The starting design, a 94-residue minibinder, is modelled against the sulfurtransferase complex subunit TusB from Gammaproteobacteria, pairing its third strand with the target's final strand and laying its first helix alongside.

Target sequence: MSDATVHLIQKSPFDGQALESCLRVCAPNDLIVLMYDAVYAATMPRQWPATAVYALADDVSARGISDKLQRGIDTIDYTGLVELCAAHRHSQSWF

Starting design: SREREYLLRFARANRRIFEEFLRNRELLRRLSPEEIFEKIKEILREEGLDDAENLRGVVEEDENGDALLKITFRPADGSPGFENIFQIVIPLRN

This is the structural model for those sequences.
Amino acid sequence: MSDATVHLIQKSPFDGQALESCLRVCAPNDLIVLMYDAVYAATMPRQWPATAVYALADDVSARGISDKLQRGIDTIDYTGLVELCAAHRHSQSWF
Amino acid sequence: SREREYLLRFARANRRIFEEFLRNRELLRRLSPEEIFEKIKEILREEGLDDAENLRGVVEEDENGDALLKITFRPADGSPGFENIFQIVIPLRN
Repeated sequence: MSDATVHLIQKSPFDGQALESCLRVCAPNDLIVLMYDAVYAATMPRQWPATAVYALADDVSARGISDKLQRGIDTIDYTGLVELCAAHRHSQSWF
Repeated sequence: SREREYLLRFARANRRIFEEFLRNRELLRRLSPEEIFEKIKEILREEGLDDAENLRGVVEEDENGDALLKITFRPADGSPGFENIFQIVIPLRN
């Protein structure tokens, strides 16, 4: 089991501070999972301070942005999310 | 497995917390950190996540000085193969 953190981002990058708060404390080996309106951050060019960035597939599909995801961001389903959380010691949800 | 059941409960709890707090932010802005913590403990208990009386909740400031409620917990039975640490971070303003 890895000691890295899986960060679950629940809110839009345009509403509140969830992603920005996460980015300020994110370690290089951490992972980021974008959920709900946070998936819109996957359409924006940026340097991610994490080893992997995922967008929840159902949330991407529901918002019609599947063809707008930035290069290097993968989609993940709920089974994959559970497997990520099982493989890493820390899980941190940001609202 | 037992671990996967716990993680599924965590995912459900996150959805409930999102719906409670993000759809009702104006009302929750008037709650004290202790009242918010008690509501989250209730959701976690209802979803079968650890003993709610053993959860740790602290108010911290982020690098911008904005207050956050951080709730930390782990599986109650301490299974040797399931040593996960869970944290829920709730902004108290904005």

Binder residues 85 to 91 run along target residues 89 to 95, while the helix reaches from the target's Val82, Cys85 and Ala86 to its Phe95. All structures and binding outcomes here are computed, not measured. Each step alters the binder and is compared with the parent sequence, the best design so far, which is replaced only when a variant improves on it.

The first step combines I85E and I88S, and predicted affinity falls far below that of the parent sequence. The variant has no reliable placement on the target. Ile85 had rested against the target's His90 and Ile88 against its Phe95, so polar replacements plausibly strip the pairing strand of hydrophobic support.

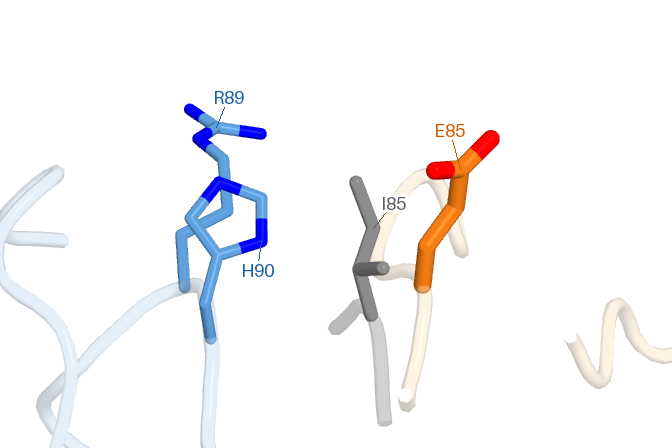
I85E near target Arg89 and His90, with the old side chain gray, the new one orange and target residues blue. Dashes in these pictures mark polar contacts in a single prediction; the text counts only contacts that most of the models share.

For the P91M variant, predicted binding improves greatly. Pro91, in the third strand, touches only the target's Phe95. Methionine supplies the backbone NH that proline lacks and hydrogen-bonds to the Phe95 backbone, while its flexible side chain reaches target Gln17, Ala18, Ser21 and Trp94. Longer strand pairing and added packing probably both contribute. This variant becomes the parent sequence.

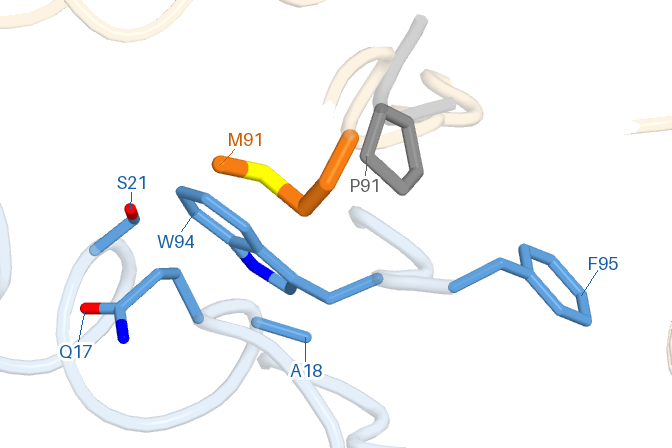
P91M with target Gln17, Ala18, Ser21, Trp94 and Phe95.

F10V with R15K is worth a look because it sharply impairs predicted binding. No dependable complex emerges. In the first helix, Phe10 had only grazed target Leu8, Ser91 and Ser93, and Arg15 had leaned on Tyr36. These modest contacts do not readily explain so large a loss.

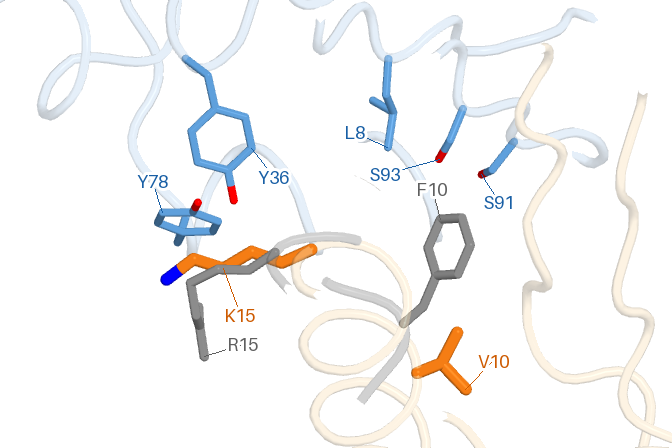
F10V and R15K laid onto the parent's pose, with target Leu8, Tyr36, Tyr78, Ser91 and Ser93.

With Q87V, the binder is expected to associate about as readily as the parent sequence. Valine keeps glutamine's backbone hydrogen bonds to target Ser91 and Ser93 and its contact with Gln92, suggesting that this strand position works mainly through its backbone. The substitution is not retained.

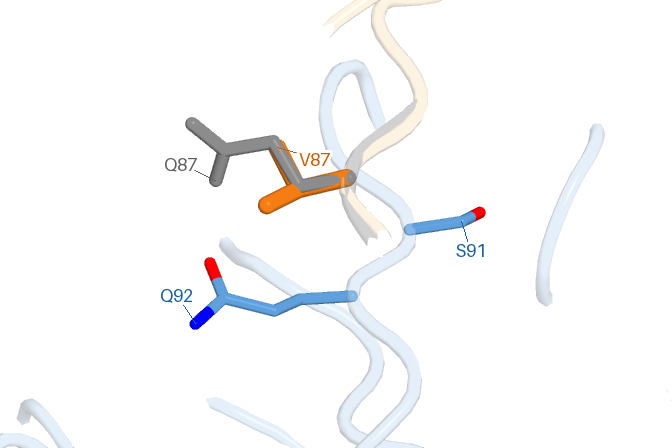
Q87V with target Ser91 and Gln92.

The N14F and I17Q variant seemingly has much lower affinity, as modelled. Asn14 in the first helix donates or accepts hydrogen bonds at target Gln10 and Ser93; phenylalanine touches both but cannot replace those bonds. Gln17 of the binder loses isoleucine's contact with target Phe95, and binder Phe21 and Ile90 also leave that ring. Either substitution could be responsible.

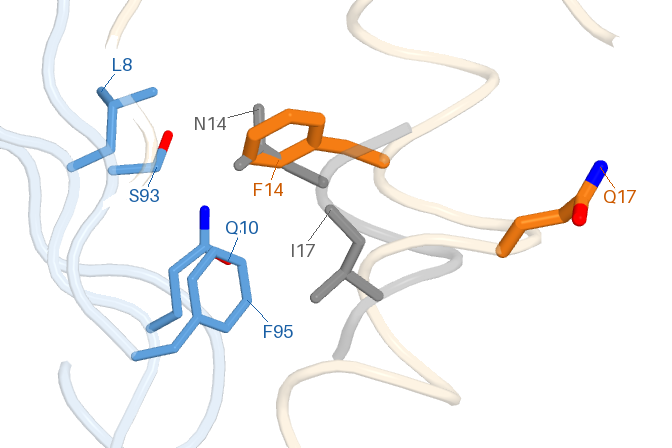
N14F and I17Q with target Leu8, Gln10, Ser93 and Phe95.

For N14L, F18L and N84Y together, predicted binding deteriorates severely, leaving the pose uncertain. The step removes Asn14's polar group, shrinks the side chain that lay against target Gln10, Tyr36 and Phe95, and replaces the loop asparagine that bonded to the backbone of target Cys85 and His88. Their effects cannot be separated here.

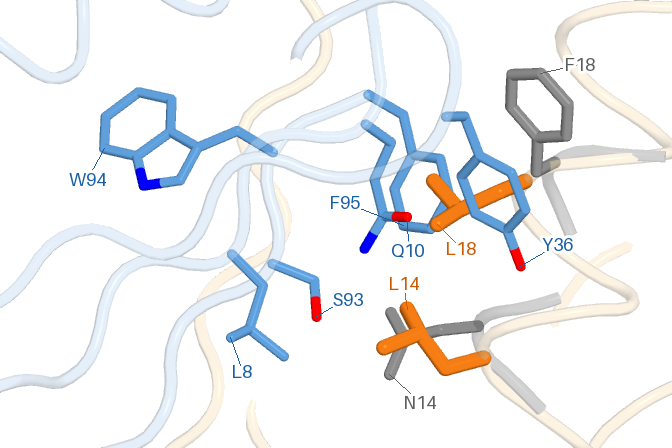
N14L and F18L laid onto the parent's pose, with target Gln10, Tyr36, Ser93 and Phe95.

The next step, N14Q with F73G and E83G, greatly impairs predicted binding and yields no trustworthy arrangement. Glutamine keeps the amide but extends it, and Gly83 cannot form the loop's salt bridge to target Arg89. Phe73, in the second strand, had no lasting target contact, so any harm there may come through the binder's fold.

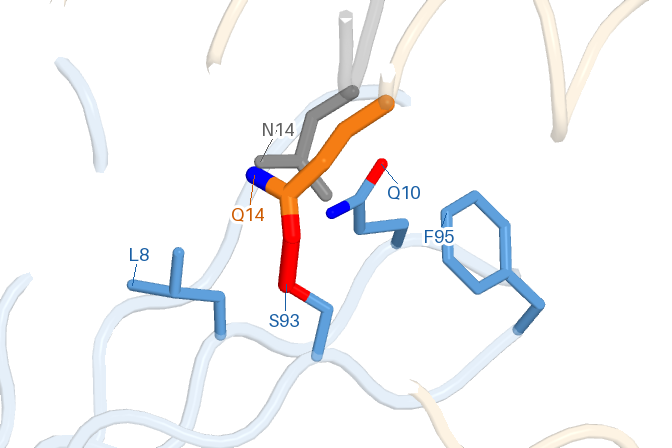
N14Q with target Leu8, Gln10, Ser93 and Phe95.

The F86M variant is expected to associate far less readily. Phe86 in the pairing strand sits against target Ser91, which methionine only brushes. Elsewhere, binder Met91 loses target Ala18, and the hydrogen bonds from Asn14 to target Gln10 and Asp62 to target Ser21 disappear. The rigid ring may brace the wider interface.

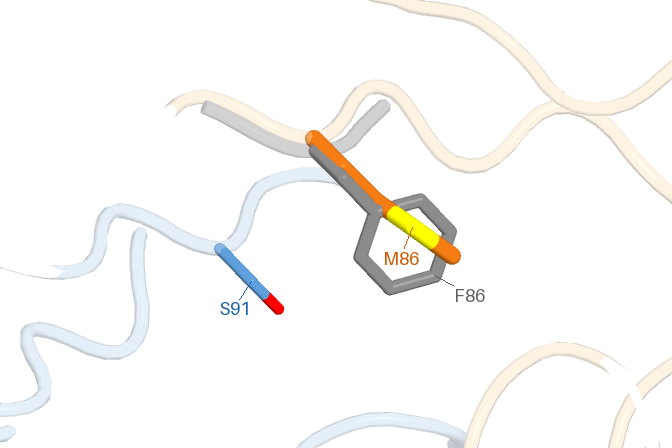
F86M with target Ser91.

With N84F alone, modelled affinity is far lower, and the binder finds no convincing position. Asn84, just before the pairing strand, hydrogen-bonds to the backbone of target Cys85 and His88, at the end of a helix. A bulky ring without polar groups probably cannot serve that exposed backbone.

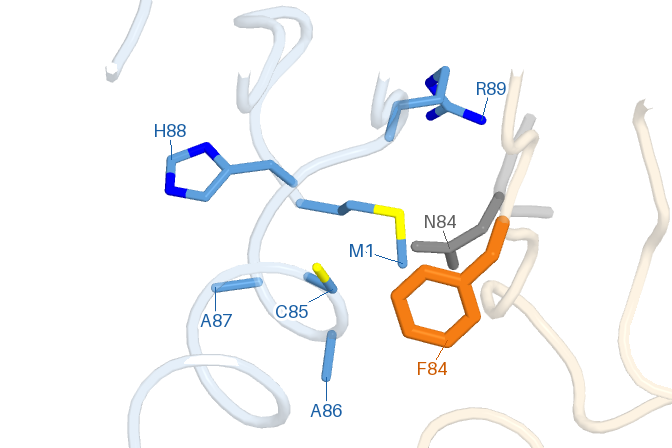
N84F with target Met1, Cys85, Ala86, His88 and Arg89.

For A11Q, R25Y and I85V, predicted binding persists essentially unchanged. Helix position 11 trades target Tyr78 for Leu81, and position 25 exchanges a faint contact with Asp15 for one with Lys11. Val85 loses side-chain contact with target Arg89 but preserves the strand pairing and the His90 contact, as befits another branched hydrophobic residue. None is carried forward.

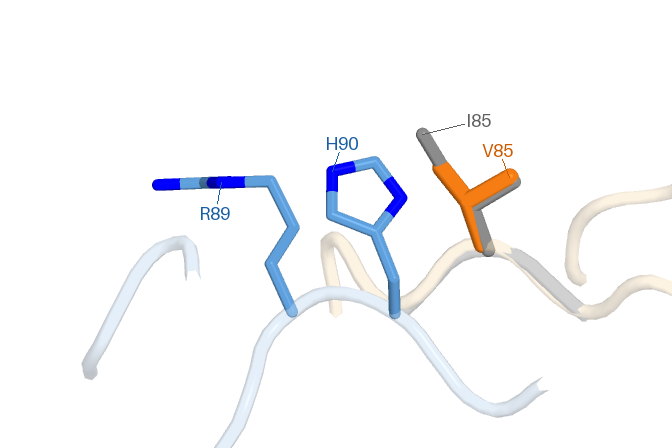
I85V with target Arg89 and His90.

N14D with I88E strongly impairs predicted binding. Asp14 still hydrogen-bonds to target Gln10 and Ser93 but loses Phe95, while Glu88 remains against that ring. Two negative charges now occupy a region organized around an aromatic side chain, and the cost of shedding their water may outweigh the surviving contacts.

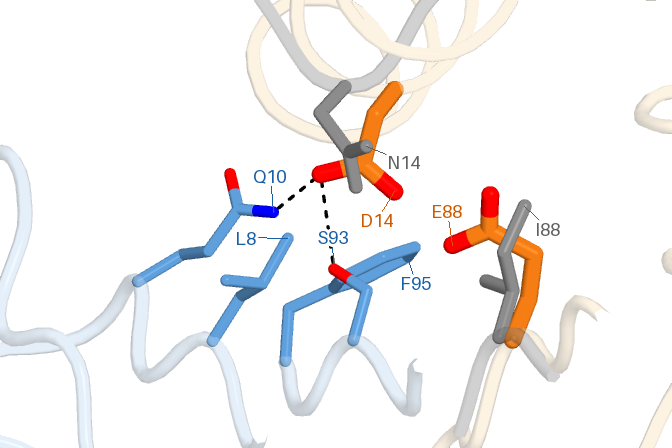
N14D and I88E with target Leu8, Gln10, Ser93 and Phe95.

Given L7I and N64A, the binder is expected to associate more readily. Ile7 covers the same target patch as leucine, Val82, Cys85 and Ala86, and loop position 64 still only skims Arg24. Elsewhere, binder Arg4 gains a salt bridge to target Glu83 and Leu22 reaches Lys11 and Phe95, while other helix contacts lapse, including Asn14's bond to Gln10. A small shift of the helix may explain the gain. Both substitutions enter the parent sequence.

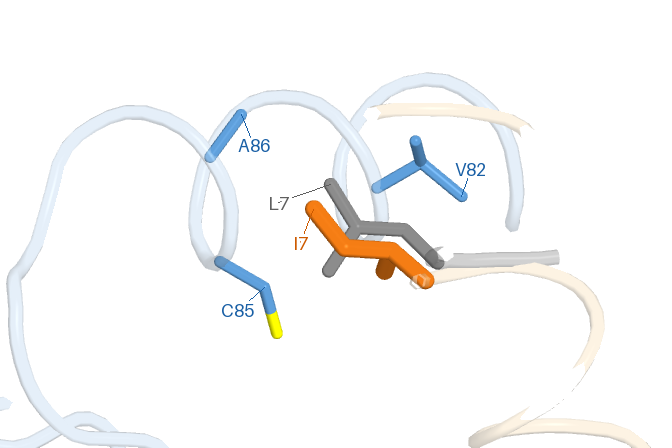
L7I with target Val82, Cys85 and Ala86.

The N84I variant's computed affinity is much lower. Isoleucine gives up the hydrogen bonds to target Cys85 and His88, along with a contact to Met1, and merely grazes Arg89. Since phenylalanine also fares badly here, the missing amide is a likelier cause than ring bulk.

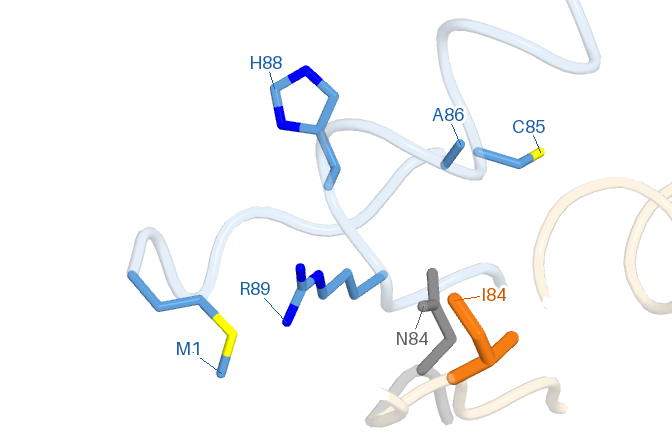
N84I with target Met1, Cys85, Ala86, His88 and Arg89.

For F10S with F86I, predicted binding deteriorates drastically, and no pose is well supported. Both rings had been near target Ser91, Phe10 only loosely. The result agrees with F86M and suggests that these aromatics may help hold helix and strand together, although Phe10 is never changed alone.

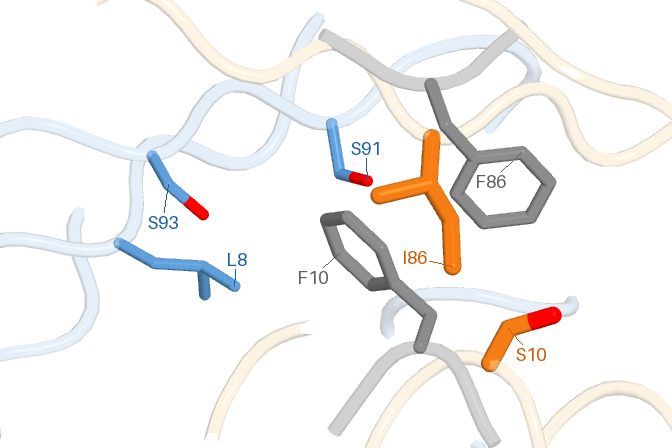
F10S and F86I with target Leu8, Ser91 and Ser93.

I40V hardly moves predicted binding. Neither residue at this third-helix position makes sustained contact with the target, and the loss of a methyl group seems tolerated despite minor contact changes elsewhere. Ile40 stays.

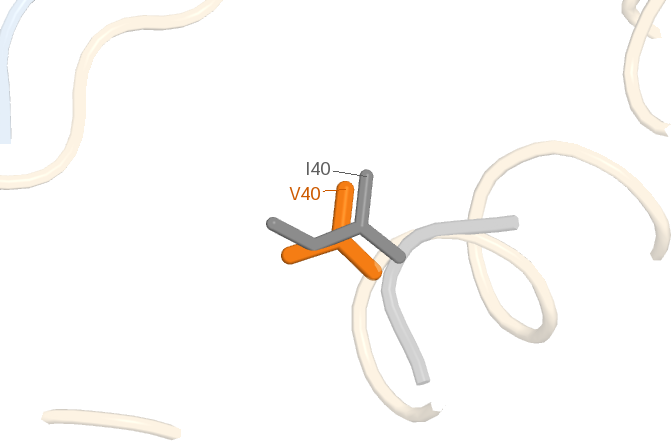
I40V, with no target residue close enough to be drawn.

With A11L, L22K and N94Q, the binder is expected to associate more readily than the parent sequence. Leu11 reaches target Tyr78 and Leu81, a hydrophobic surface that alanine in this parent does not steadily engage. Lys22 trades contacts with target Gln10, Lys11 and Phe95 for a salt bridge to Asp37. Terminal Gln94 keeps the Gly16 contact and the hydrogen bond to the Gln17 backbone, and now also lies against Gln17. Each is a plausible contributor, and all are retained.

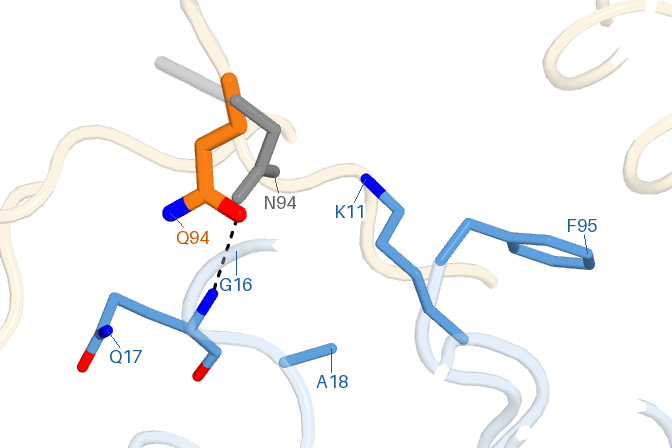
N94Q with target Lys11, Gly16, Gln17, Ala18 and Phe95.

This variant is the best design overall, with a confidently modelled interface and predicted binding far above the start. It carries L7I, A11L, L22K, N64A, P91M and N94Q.

Final design: SREREYILRFLRANRRIFEEFKRNRELLRRLSPEEIFEKIKEILREEGLDDAENLRGVVEEDEAGDALLKITFRPADGSPGFENIFQIVIMLRQ

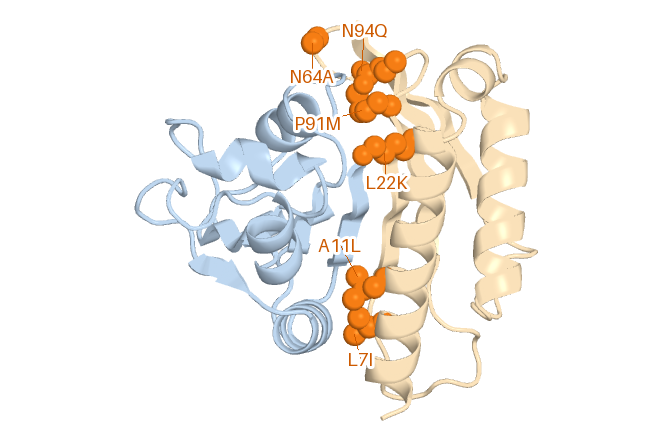
The final complex, target pale blue and binder pale orange, with side chains that differ from the start as orange spheres.

For this target, the predictions favor a binder strand that pairs with Arg89 through Phe95. Binder position 91 benefits from a backbone NH and a long nonpolar side chain, position 86 prefers phenylalanine, and position 84 prefers asparagine, whose amide meets the target's backbone. Positions 85 and 88 appear best kept hydrophobic, whereas 87 accepts glutamine or valine.

Along the first helix, the favored design sets aliphatic residues at 7, 8 and 11 against the target's Tyr78 to Ala86 stretch, and surrounds target Phe95 with Ile17, Phe18 and Phe21, joined by Ile88 and Ile90 from the strand. Asn14 bonds to target Ser93, and peripheral salt bridges include Lys22 to target Asp37. The predictions argue against hydrophobic replacements at 84 and loss of the ring at 86. More tentatively, since these changes come only in combinations, they discourage replacing Phe10 or Asn14 and putting polar or charged groups at 17, 85 or 88.